# Swapping residues in a minibinder against a PadR family regulator

The target is a PadR family transcriptional regulator from a Candidatus Bathyarchaeota archaeon.

Target sequence: MAGRKSCAVRLSVFKGKEAKRNRMVFQVLAEKSPQTAWKMFKELKKQKGLTKLDYGVLIDRINDLYESDYLMKVGETKTMPGTETGLYQLTPRAELAVILDKTDLDKFVKTADYHRIFMALEAFQNPKQ

Starting binder: SFVAAMVARMLEKGLTRQQQEKIVLAVILGMYADYRRRREYGEDSEEEFAEEIEEFIDEYLAELEAAEQ

Here is the predicted structure of the unmutated complex.
Amino acid sequence: MAGRKSCAVRLSVFKGKEAKRNRMVFQVLAEKSPQTAWKMFKELKKQKGLTKLDYGVLIDRINDLYESDYLMKVGETKTMPGTETGLYQLTPRAELAVILDKTDLDKFVKTADYHRIFMALEAFQNPKQ
Amino acid sequence: SFVAAMVARMLEKGLTRQQQEKIVLAVILGMYADYRRRREYGEDSEEEFAEEIEEFIDEYLAELEAAEQ
């Protein structure tokens, strides 16, 4: 038995060694946005399994996600003397990725809920009026 | 194309981001149902399906950006 969510789609952002860290960054920003990297770091360090997280590692993760269009900067703030930092939030790409990661597509197919979804799509594209 | 028409319709109706995401998810669910049928014939892998989804997402976001200028 698989022991984790039955996600039918494994997007590239959720593959490999960084998948767990990427999910944690997305979760922190989904719960509270926008945030600075430092506030994200403090929130992540509170979580079980992340107490050893290095700030430089988080910054590298954030930069990679920003360059890959999963995060965007929505401002900058001077939170400390001599320090400027960006305010980050999820892009539409990341929002879709999170939704897909949380969606049990096998369950929907088996429970026939996709029929209701198709009826809604048909009504959207071909409104009787 | 289908994606371009879908995006144009979303913007015409003034859908919220959440409503747009639900429609995108509905399309992906249809793609998944079709993939499950193809799997029964041994035609696709999980990796090939993931690539289809990523291409769809890329196309959707590109069309959305283009339509919003």

All structures and binding outcomes here are computational predictions, and none has been measured.

## p.Arg9Trp, p.Ala26Val and p.Glu54Leu

Binder Arg9 hydrogen-bonds to the backbone of target Phe124 and lies against that residue and Pro127. Binder Ala26 touches target Leu121, while Glu54 contacts target Leu11 and hydrogen-bonds to Ser12.

The candidate comes out behind in the prediction. Trp9 keeps only the Phe124 packing, Val26 makes glancing contacts, and Leu54 turns to target Arg93. The lost hydrogen bonds may be the cost.

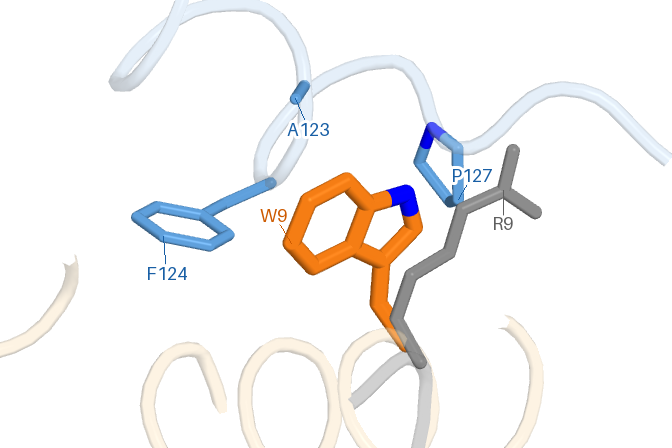
Binder p.Arg9Trp near target Phe124 and Pro127, with the old side chain gray, the new one orange and target residues blue. Only one of the repeated predictions is pictured each time, with dashes for its possible hydrogen bonds; the text goes by what most predictions agree on, which may be fewer bonds.

## p.Phe2Leu, p.Met6His and p.Arg36Gln

Binder Phe2 rests on target Gln125, Met6 grazes target Phe124, and Arg36 forms a salt bridge with target Asp106.

A weaker binder is expected. Leu2 keeps its partner and His6 meets Phe124, but binder Arg9 and Lys13 lose that ring. Neutral Gln36 offers Asp106 only a hydrogen bond, probably a poorer match for its charge.

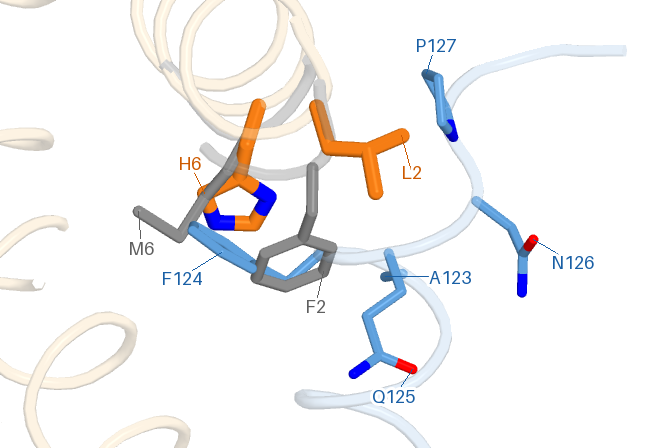
Binder p.Met6His and p.Phe2Leu beside target Phe124 and Gln125.

## p.Leu25Val, p.Ile28Gln and p.Ala50His

In the binder's second helix, Leu25 sits against target Ile99 and Ile28 against target Leu100. Ala50, in the third, skims target Val9 and Arg10.

This candidate underperforms badly in silico, with no reliable placement on the target. Shortening one side chain and making another polar could both spoil the fit to a hydrophobic patch.

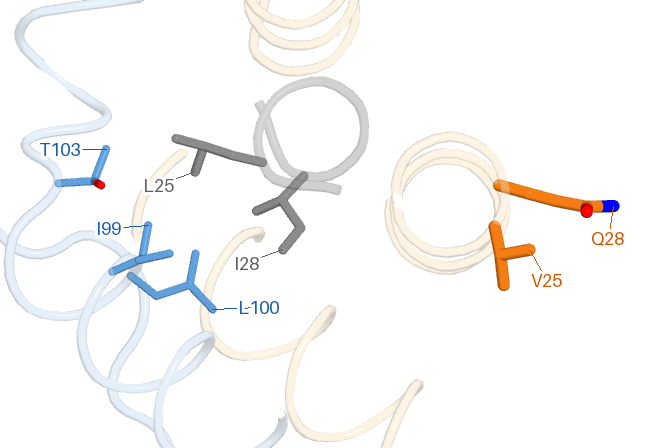
Binder p.Leu25Val and p.Ile28Gln overlaid on the earlier pose, near target Ile99 and Leu100.

## p.Tyr32Trp

Binder Tyr32 nestles against target Leu105, Asp106 and Val109, and hydrogen-bonds to Asp106.

The swap is predicted to be strongly deleterious, leaving the binding mode uncertain. Tryptophan is aromatic but bulkier and lacks the hydroxyl, so the site seems to need tyrosine's particular shape and polar tip.

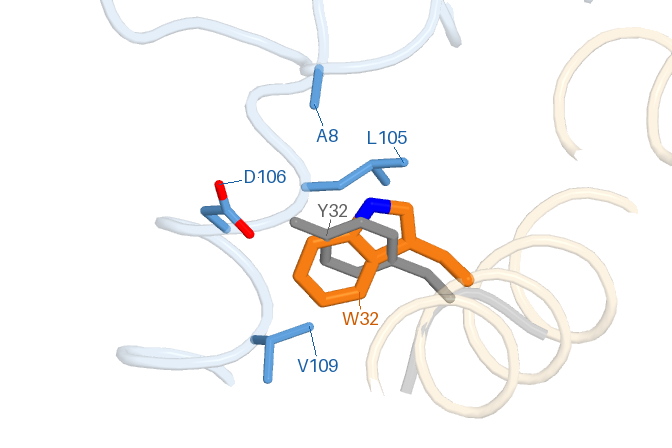
Binder p.Tyr32Trp with target Leu105, Asp106 and Val109.

## p.Ile57Gln

Binder Ile57 only brushes target Arg93, Leu96 and Leu100.

The candidate falls far behind in the prediction, and no dependable complex emerges. Such light contacts do not explain this; isoleucine may support the binder's own helix packing.

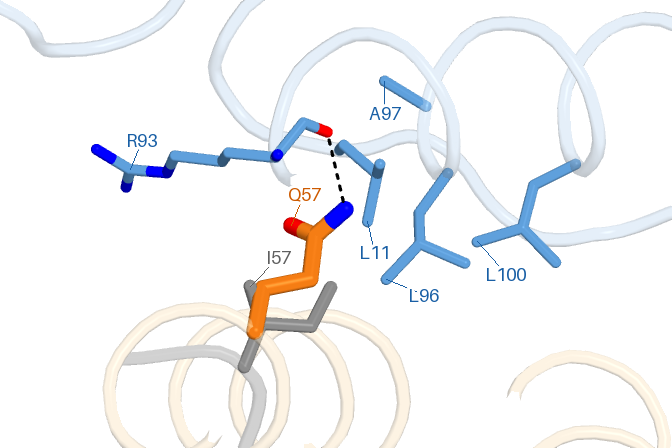
Binder p.Ile57Gln near target Arg93, Leu96 and Leu100.

## p.Phe2Glu, p.Met10Arg and p.Tyr60Val

Binder Phe2, Met10 and Tyr60 lean on target Gln125, Phe124 and Leu96, respectively.

Much weaker binding is expected, and the docking is unresolved. Two nonpolar side chains become charged and a ring is removed, any of which could disrupt packing.

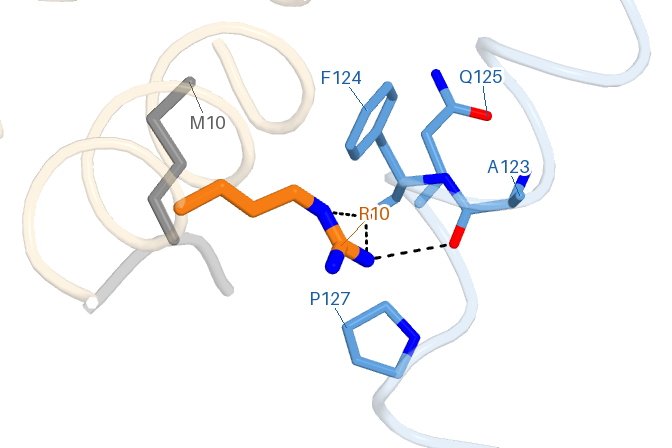
Binder p.Met10Arg beside target Phe124 and Pro127.

## p.Ile57Val

This swap trims one carbon from binder Ile57, which lies at the fringe of target Arg93, Leu96 and Leu100.

It underperforms heavily in silico, without a trustworthy pose. Since both valine and glutamine fare poorly, the position probably needs isoleucine's size as well as its hydrophobicity.

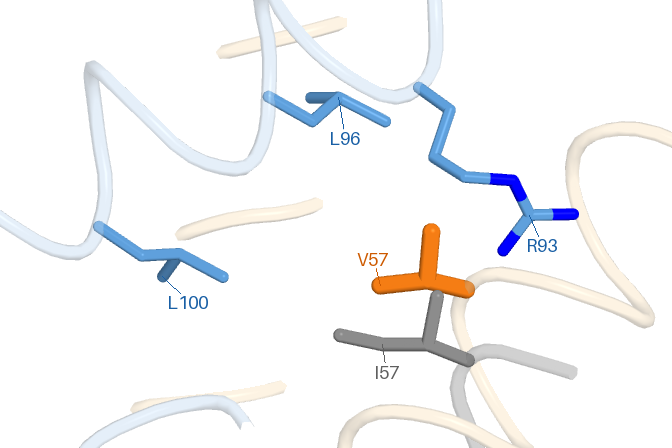
Binder p.Ile57Val near target Arg93, Leu96 and Leu100.

## p.Ile23Thr, p.Tyr32Arg and p.Glu54Ala

Binder Ile23 touches target Phe124, while Tyr32 and Glu54 hydrogen-bond to target Asp106 and Ser12, respectively.

Together the swaps are predicted to be highly deleterious, and the binder finds no convincing position. Arginine could pair with Asp106 but lacks tyrosine's ring, and alanine has no side-chain hydrogen bonds to offer. The causes cannot be separated.

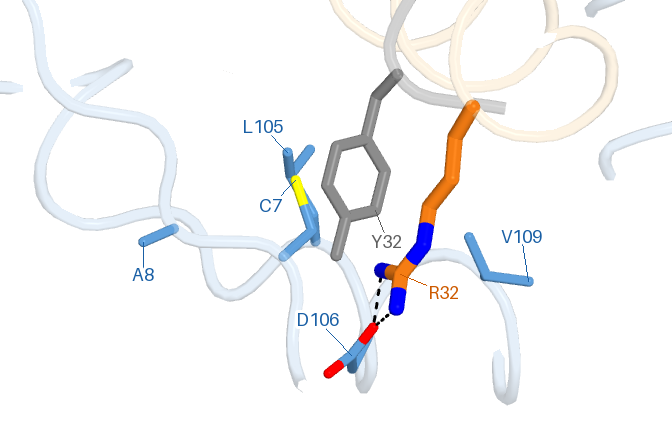
Binder p.Tyr32Arg with target Leu105, Asp106 and Val109.

## p.Ala50Ser

Binder Ala50 makes faint contact with target Val9 and Arg10.

The candidate comes out ahead in the prediction and becomes the best design so far. Ser50 hydrogen-bonds to the backbone of Arg10, likely helping to hold the target loop while adding little bulk.

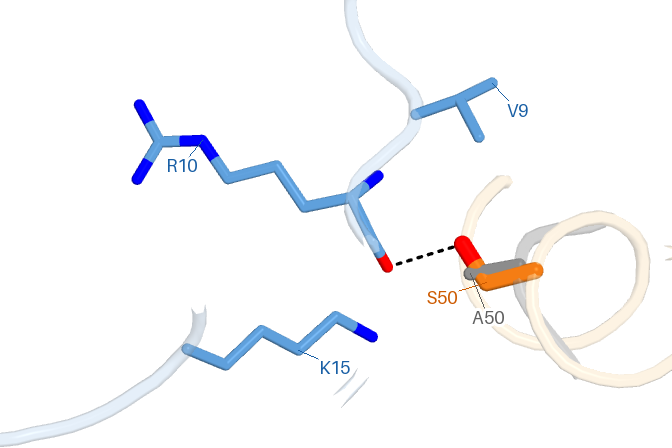
Binder p.Ala50Ser beside target Val9 and Arg10.

## p.Glu21Gln, p.Tyr32Leu and p.Glu54Tyr

Binder Glu21 lies on target Leu96 and Ile99, near the like-charged Glu95. Tyr32 now also reaches target Val9, and Glu54 holds target Ser12.

Against the Ser50 design, this is expected to be a far weaker binder, with no credible pose. Any relief of charge repulsion is apparently outweighed, perhaps by losing the hydrogen bonds of Tyr32 and Glu54.

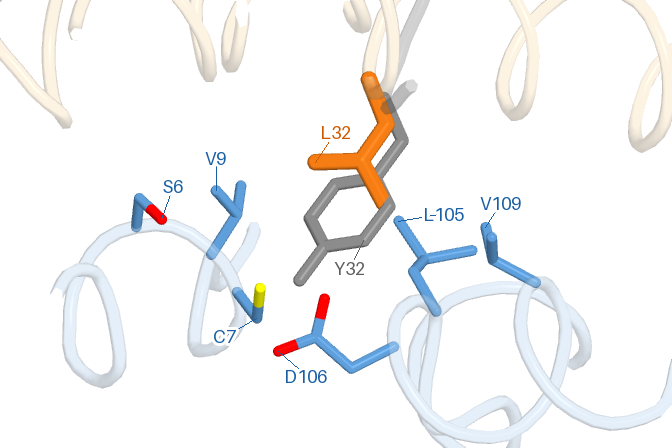
Binder p.Tyr32Leu with target Val9, Leu105 and Asp106.

## p.Ser50Arg, p.Glu54Tyr and p.Tyr60Ala

Binder Ser50 and Glu54 hydrogen-bond to target Arg10 and Ser12, respectively, and Tyr60 covers target Leu96.

The prediction puts this candidate far behind and cannot place it reliably. Two bulky residues may crowd the target loop, while alanine would leave Leu96 less covered.

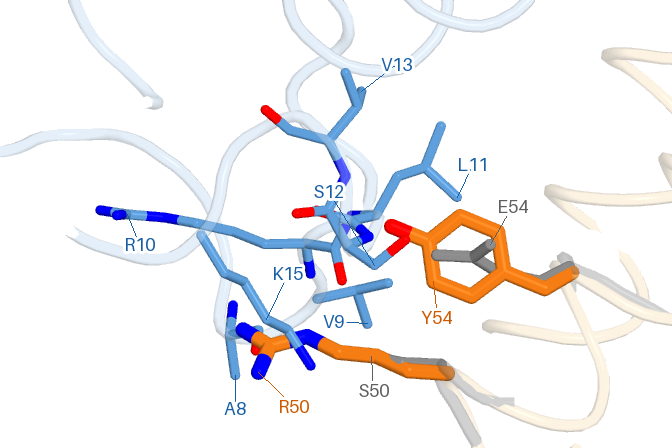
Binder p.Glu54Tyr and p.Ser50Arg overlaid on the earlier pose, along target Arg10, Leu11 and Ser12.

## p.Arg17Gln

Binder Arg17 forms a salt bridge with target Glu95.

The swap is predicted to be deleterious. Gln17 still hydrogen-bonds to Glu95, suggesting that the positive charge itself matters, perhaps by offsetting binder Glu21 nearby.

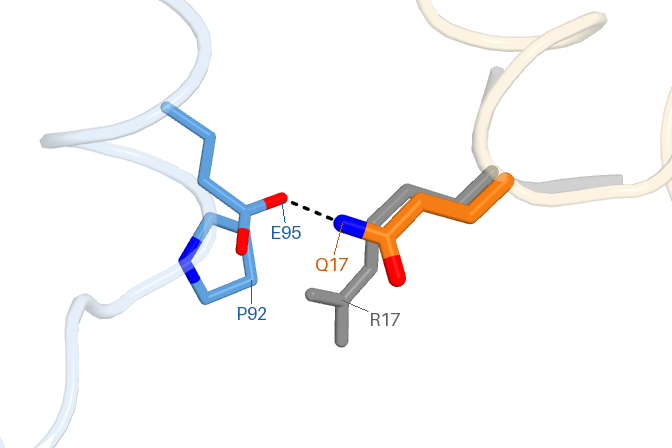
Binder p.Arg17Gln near target Pro92 and Glu95.

## p.Ile28Phe, p.Leu29Trp and p.Ser50Tyr

Binder Ile28 now just grazes target Leu100. Leu29 contacts target Phe108, Tyr114 and Ile117, and Ser50 bonds to the target's Arg10 backbone.

The candidate underperforms by a wide margin in silico. All three new aromatic residues find packing partners, but the Arg10 hydrogen bond disappears, binder Glu21 leaves target Leu96, and binder Leu61 leaves target Pro92. The added bulk may unseat the helices.

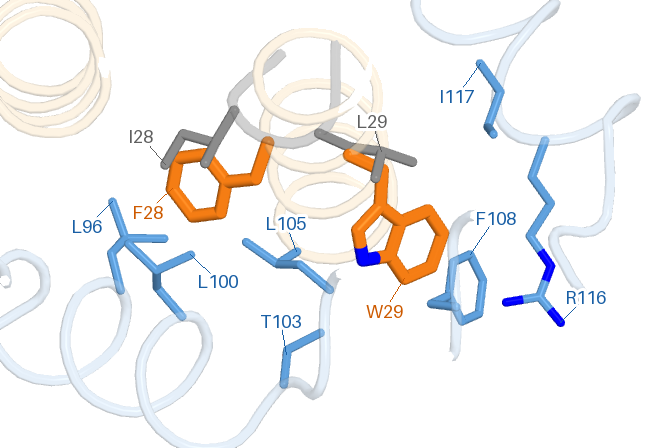
Binder p.Leu29Trp and p.Ile28Phe among target Leu100, Phe108 and Ile117.

## p.Phe2Ser, p.Glu54Tyr and p.Leu61Trp

Binder Phe2 meets target Gln125, Glu54 engages target Leu11 and Ser12, and Leu61 rests on target Pro92 and Arg93.

Predicted binding is much weaker, and the arrangement is uncertain. Glu54 may again matter, although it has only been replaced alongside other residues.

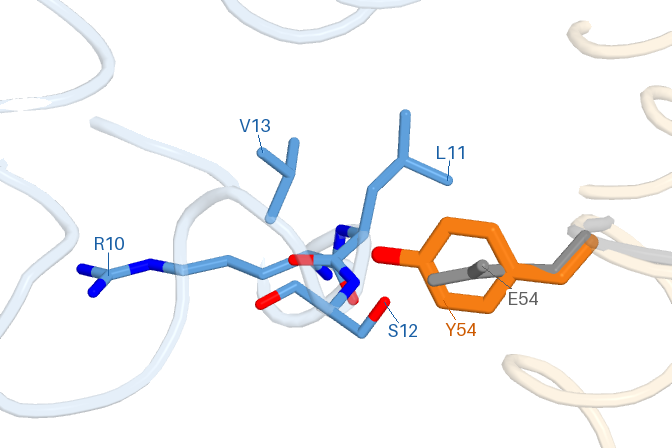
Binder p.Glu54Tyr overlaid on the earlier pose, by target Leu11 and Ser12.

## p.Leu61Tyr

Binder Leu61 sits against target Pro92 and Arg93.

This candidate lands far behind in the prediction. Tyr61 adds hydrogen bonds to both residues' backbones, but binder Glu21 loses target Leu96 and Ile99, and binder Arg9 loses target Pro127. The larger ring may gain locally while shifting the whole binder.

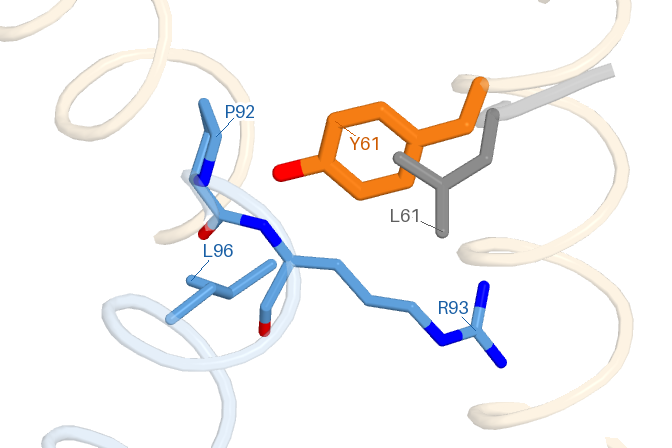
Binder p.Leu61Tyr with target Pro92 and Arg93.

## p.Ala5Asn, p.Leu29Gly and p.Ser50Ala

Binder Ala5 skims target Gln125, Leu29 lies against target Phe108, Tyr114 and Ile117, and Ser50 hydrogen-bonds to target Arg10.

The candidate outperforms the Ser50 design in silico and becomes the best design so far, despite giving up that bond. Asn5 hydrogen-bonds to Gln125. Around Gly29, binder Leu25 gains Phe108, Ala26 gains Ile117, and the Gly30 backbone bonds to Tyr114. Removing leucine may let the helix settle closer, though no swap here is isolated.

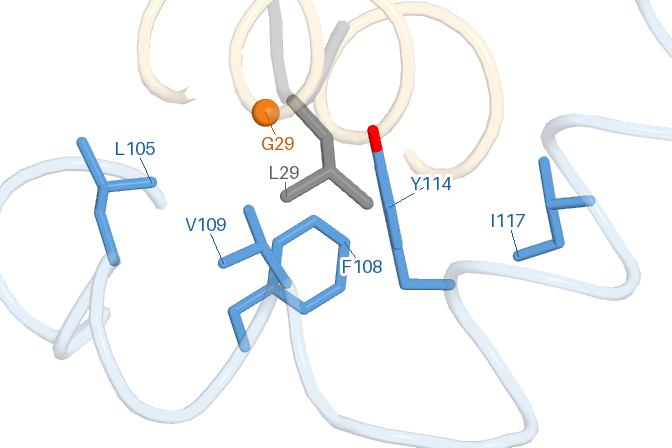
Binder p.Leu29Gly near target Phe108, Tyr114 and Ile117.

## p.Ile23Leu

Binder Ile23 contacts target Phe124.

The swap is predicted to be neutral and is not kept. Leu23 touches target Leu121 instead, apparently trading one hydrophobic contact for a comparable one.

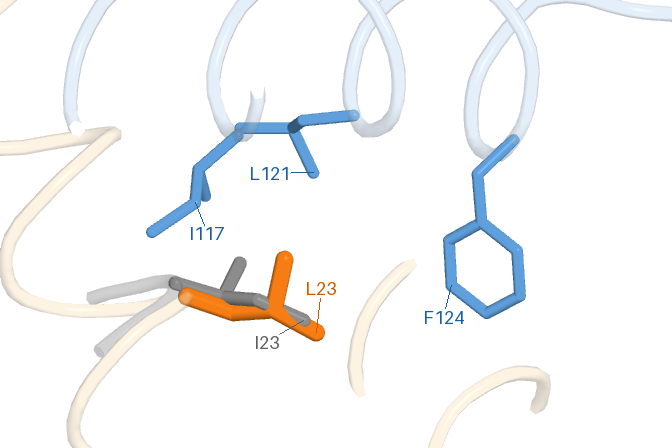
Binder p.Ile23Leu beside target Leu121 and Phe124.

## p.Phe2Met, p.Met6Ile and p.Tyr60Leu

Binder Phe2 rests on target Gln125, Met6 now on target Leu121, and Tyr60 on target Leu96.

This is expected to be a weaker binder. Met2 retains Gln125, but Ile6 loses Leu121 and Leu60 scarcely reaches Leu96, which also loses binder Glu21. Shorter side chains probably leave these leucines less well covered.

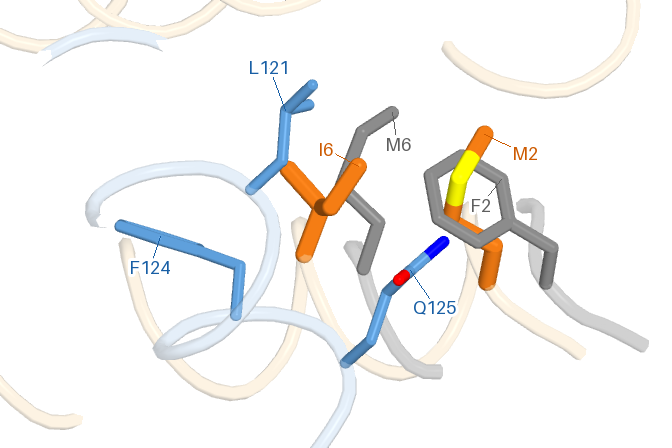
Binder p.Met6Ile and p.Phe2Met near target Leu121, Phe124 and Gln125.

## p.Glu21Asp, p.Glu54Asn and p.Ile57Thr

Binder Glu21 lies across target Leu96 and Ile99, Glu54 bonds to target Ser12, and Ile57 brushes target Leu11, Arg93 and Leu96.

The combination is predicted to be severely deleterious, with no settled pose. All three side chains shrink, and the earlier single swaps make losing Ile57 a plausible cause.

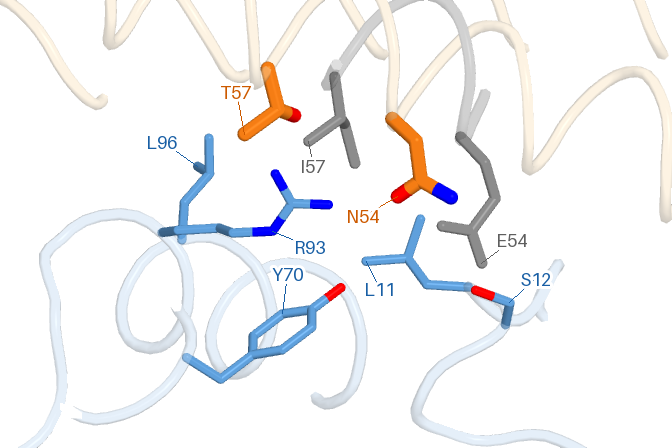
Binder p.Glu54Asn and p.Ile57Thr near target Leu11, Ser12 and Arg93.

## The resulting design and what the target wants

The best design overall carries p.Ala5Asn and p.Leu29Gly, with position 50 back at alanine. It comes out far ahead of the start in the prediction, with a confidently modelled interface.

Final binder: SFVANMVARMLEKGLTRQQQEKIVLAVIGGMYADYRRRREYGEDSEEEFAEEIEEFIDEYLAELEAAEQ

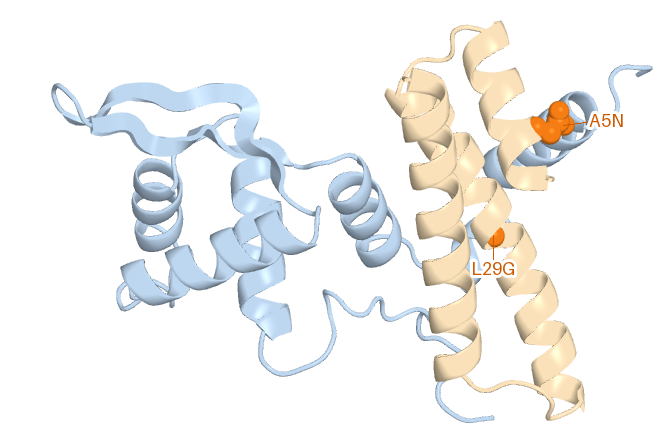
The final complex, with the target pale blue, the binder pale orange and side chains differing from the start as orange spheres.

The predictions favor closely fitted hydrophobic side chains at binder positions 23 to 28, facing target Leu96, Ile99, Leu100, Phe108, Ile117, Leu121 and Phe124. Position 23 accepts isoleucine or leucine. Single swaps support keeping binder Tyr32 against target Asp106, Arg17 opposite target Glu95, Leu61 on target Pro92 and Arg93, and Ile57 despite its sparse contacts.

Evidence from combined swaps is less direct. It favors binder Asn5 by target Gln125 together with Gly29, along with Glu54 at target Ser12, Arg36 at target Asp106 and Tyr60 over target Leu96. Binder position 50 appears to suit a small residue, serine or alanine.

The predictions argue against extra bulk at binder positions 29, 32, 50 and 61, shrinking Ile57, and neutralizing the salt bridges. A new contact seems worthwhile only when the rest of the interface stays seated.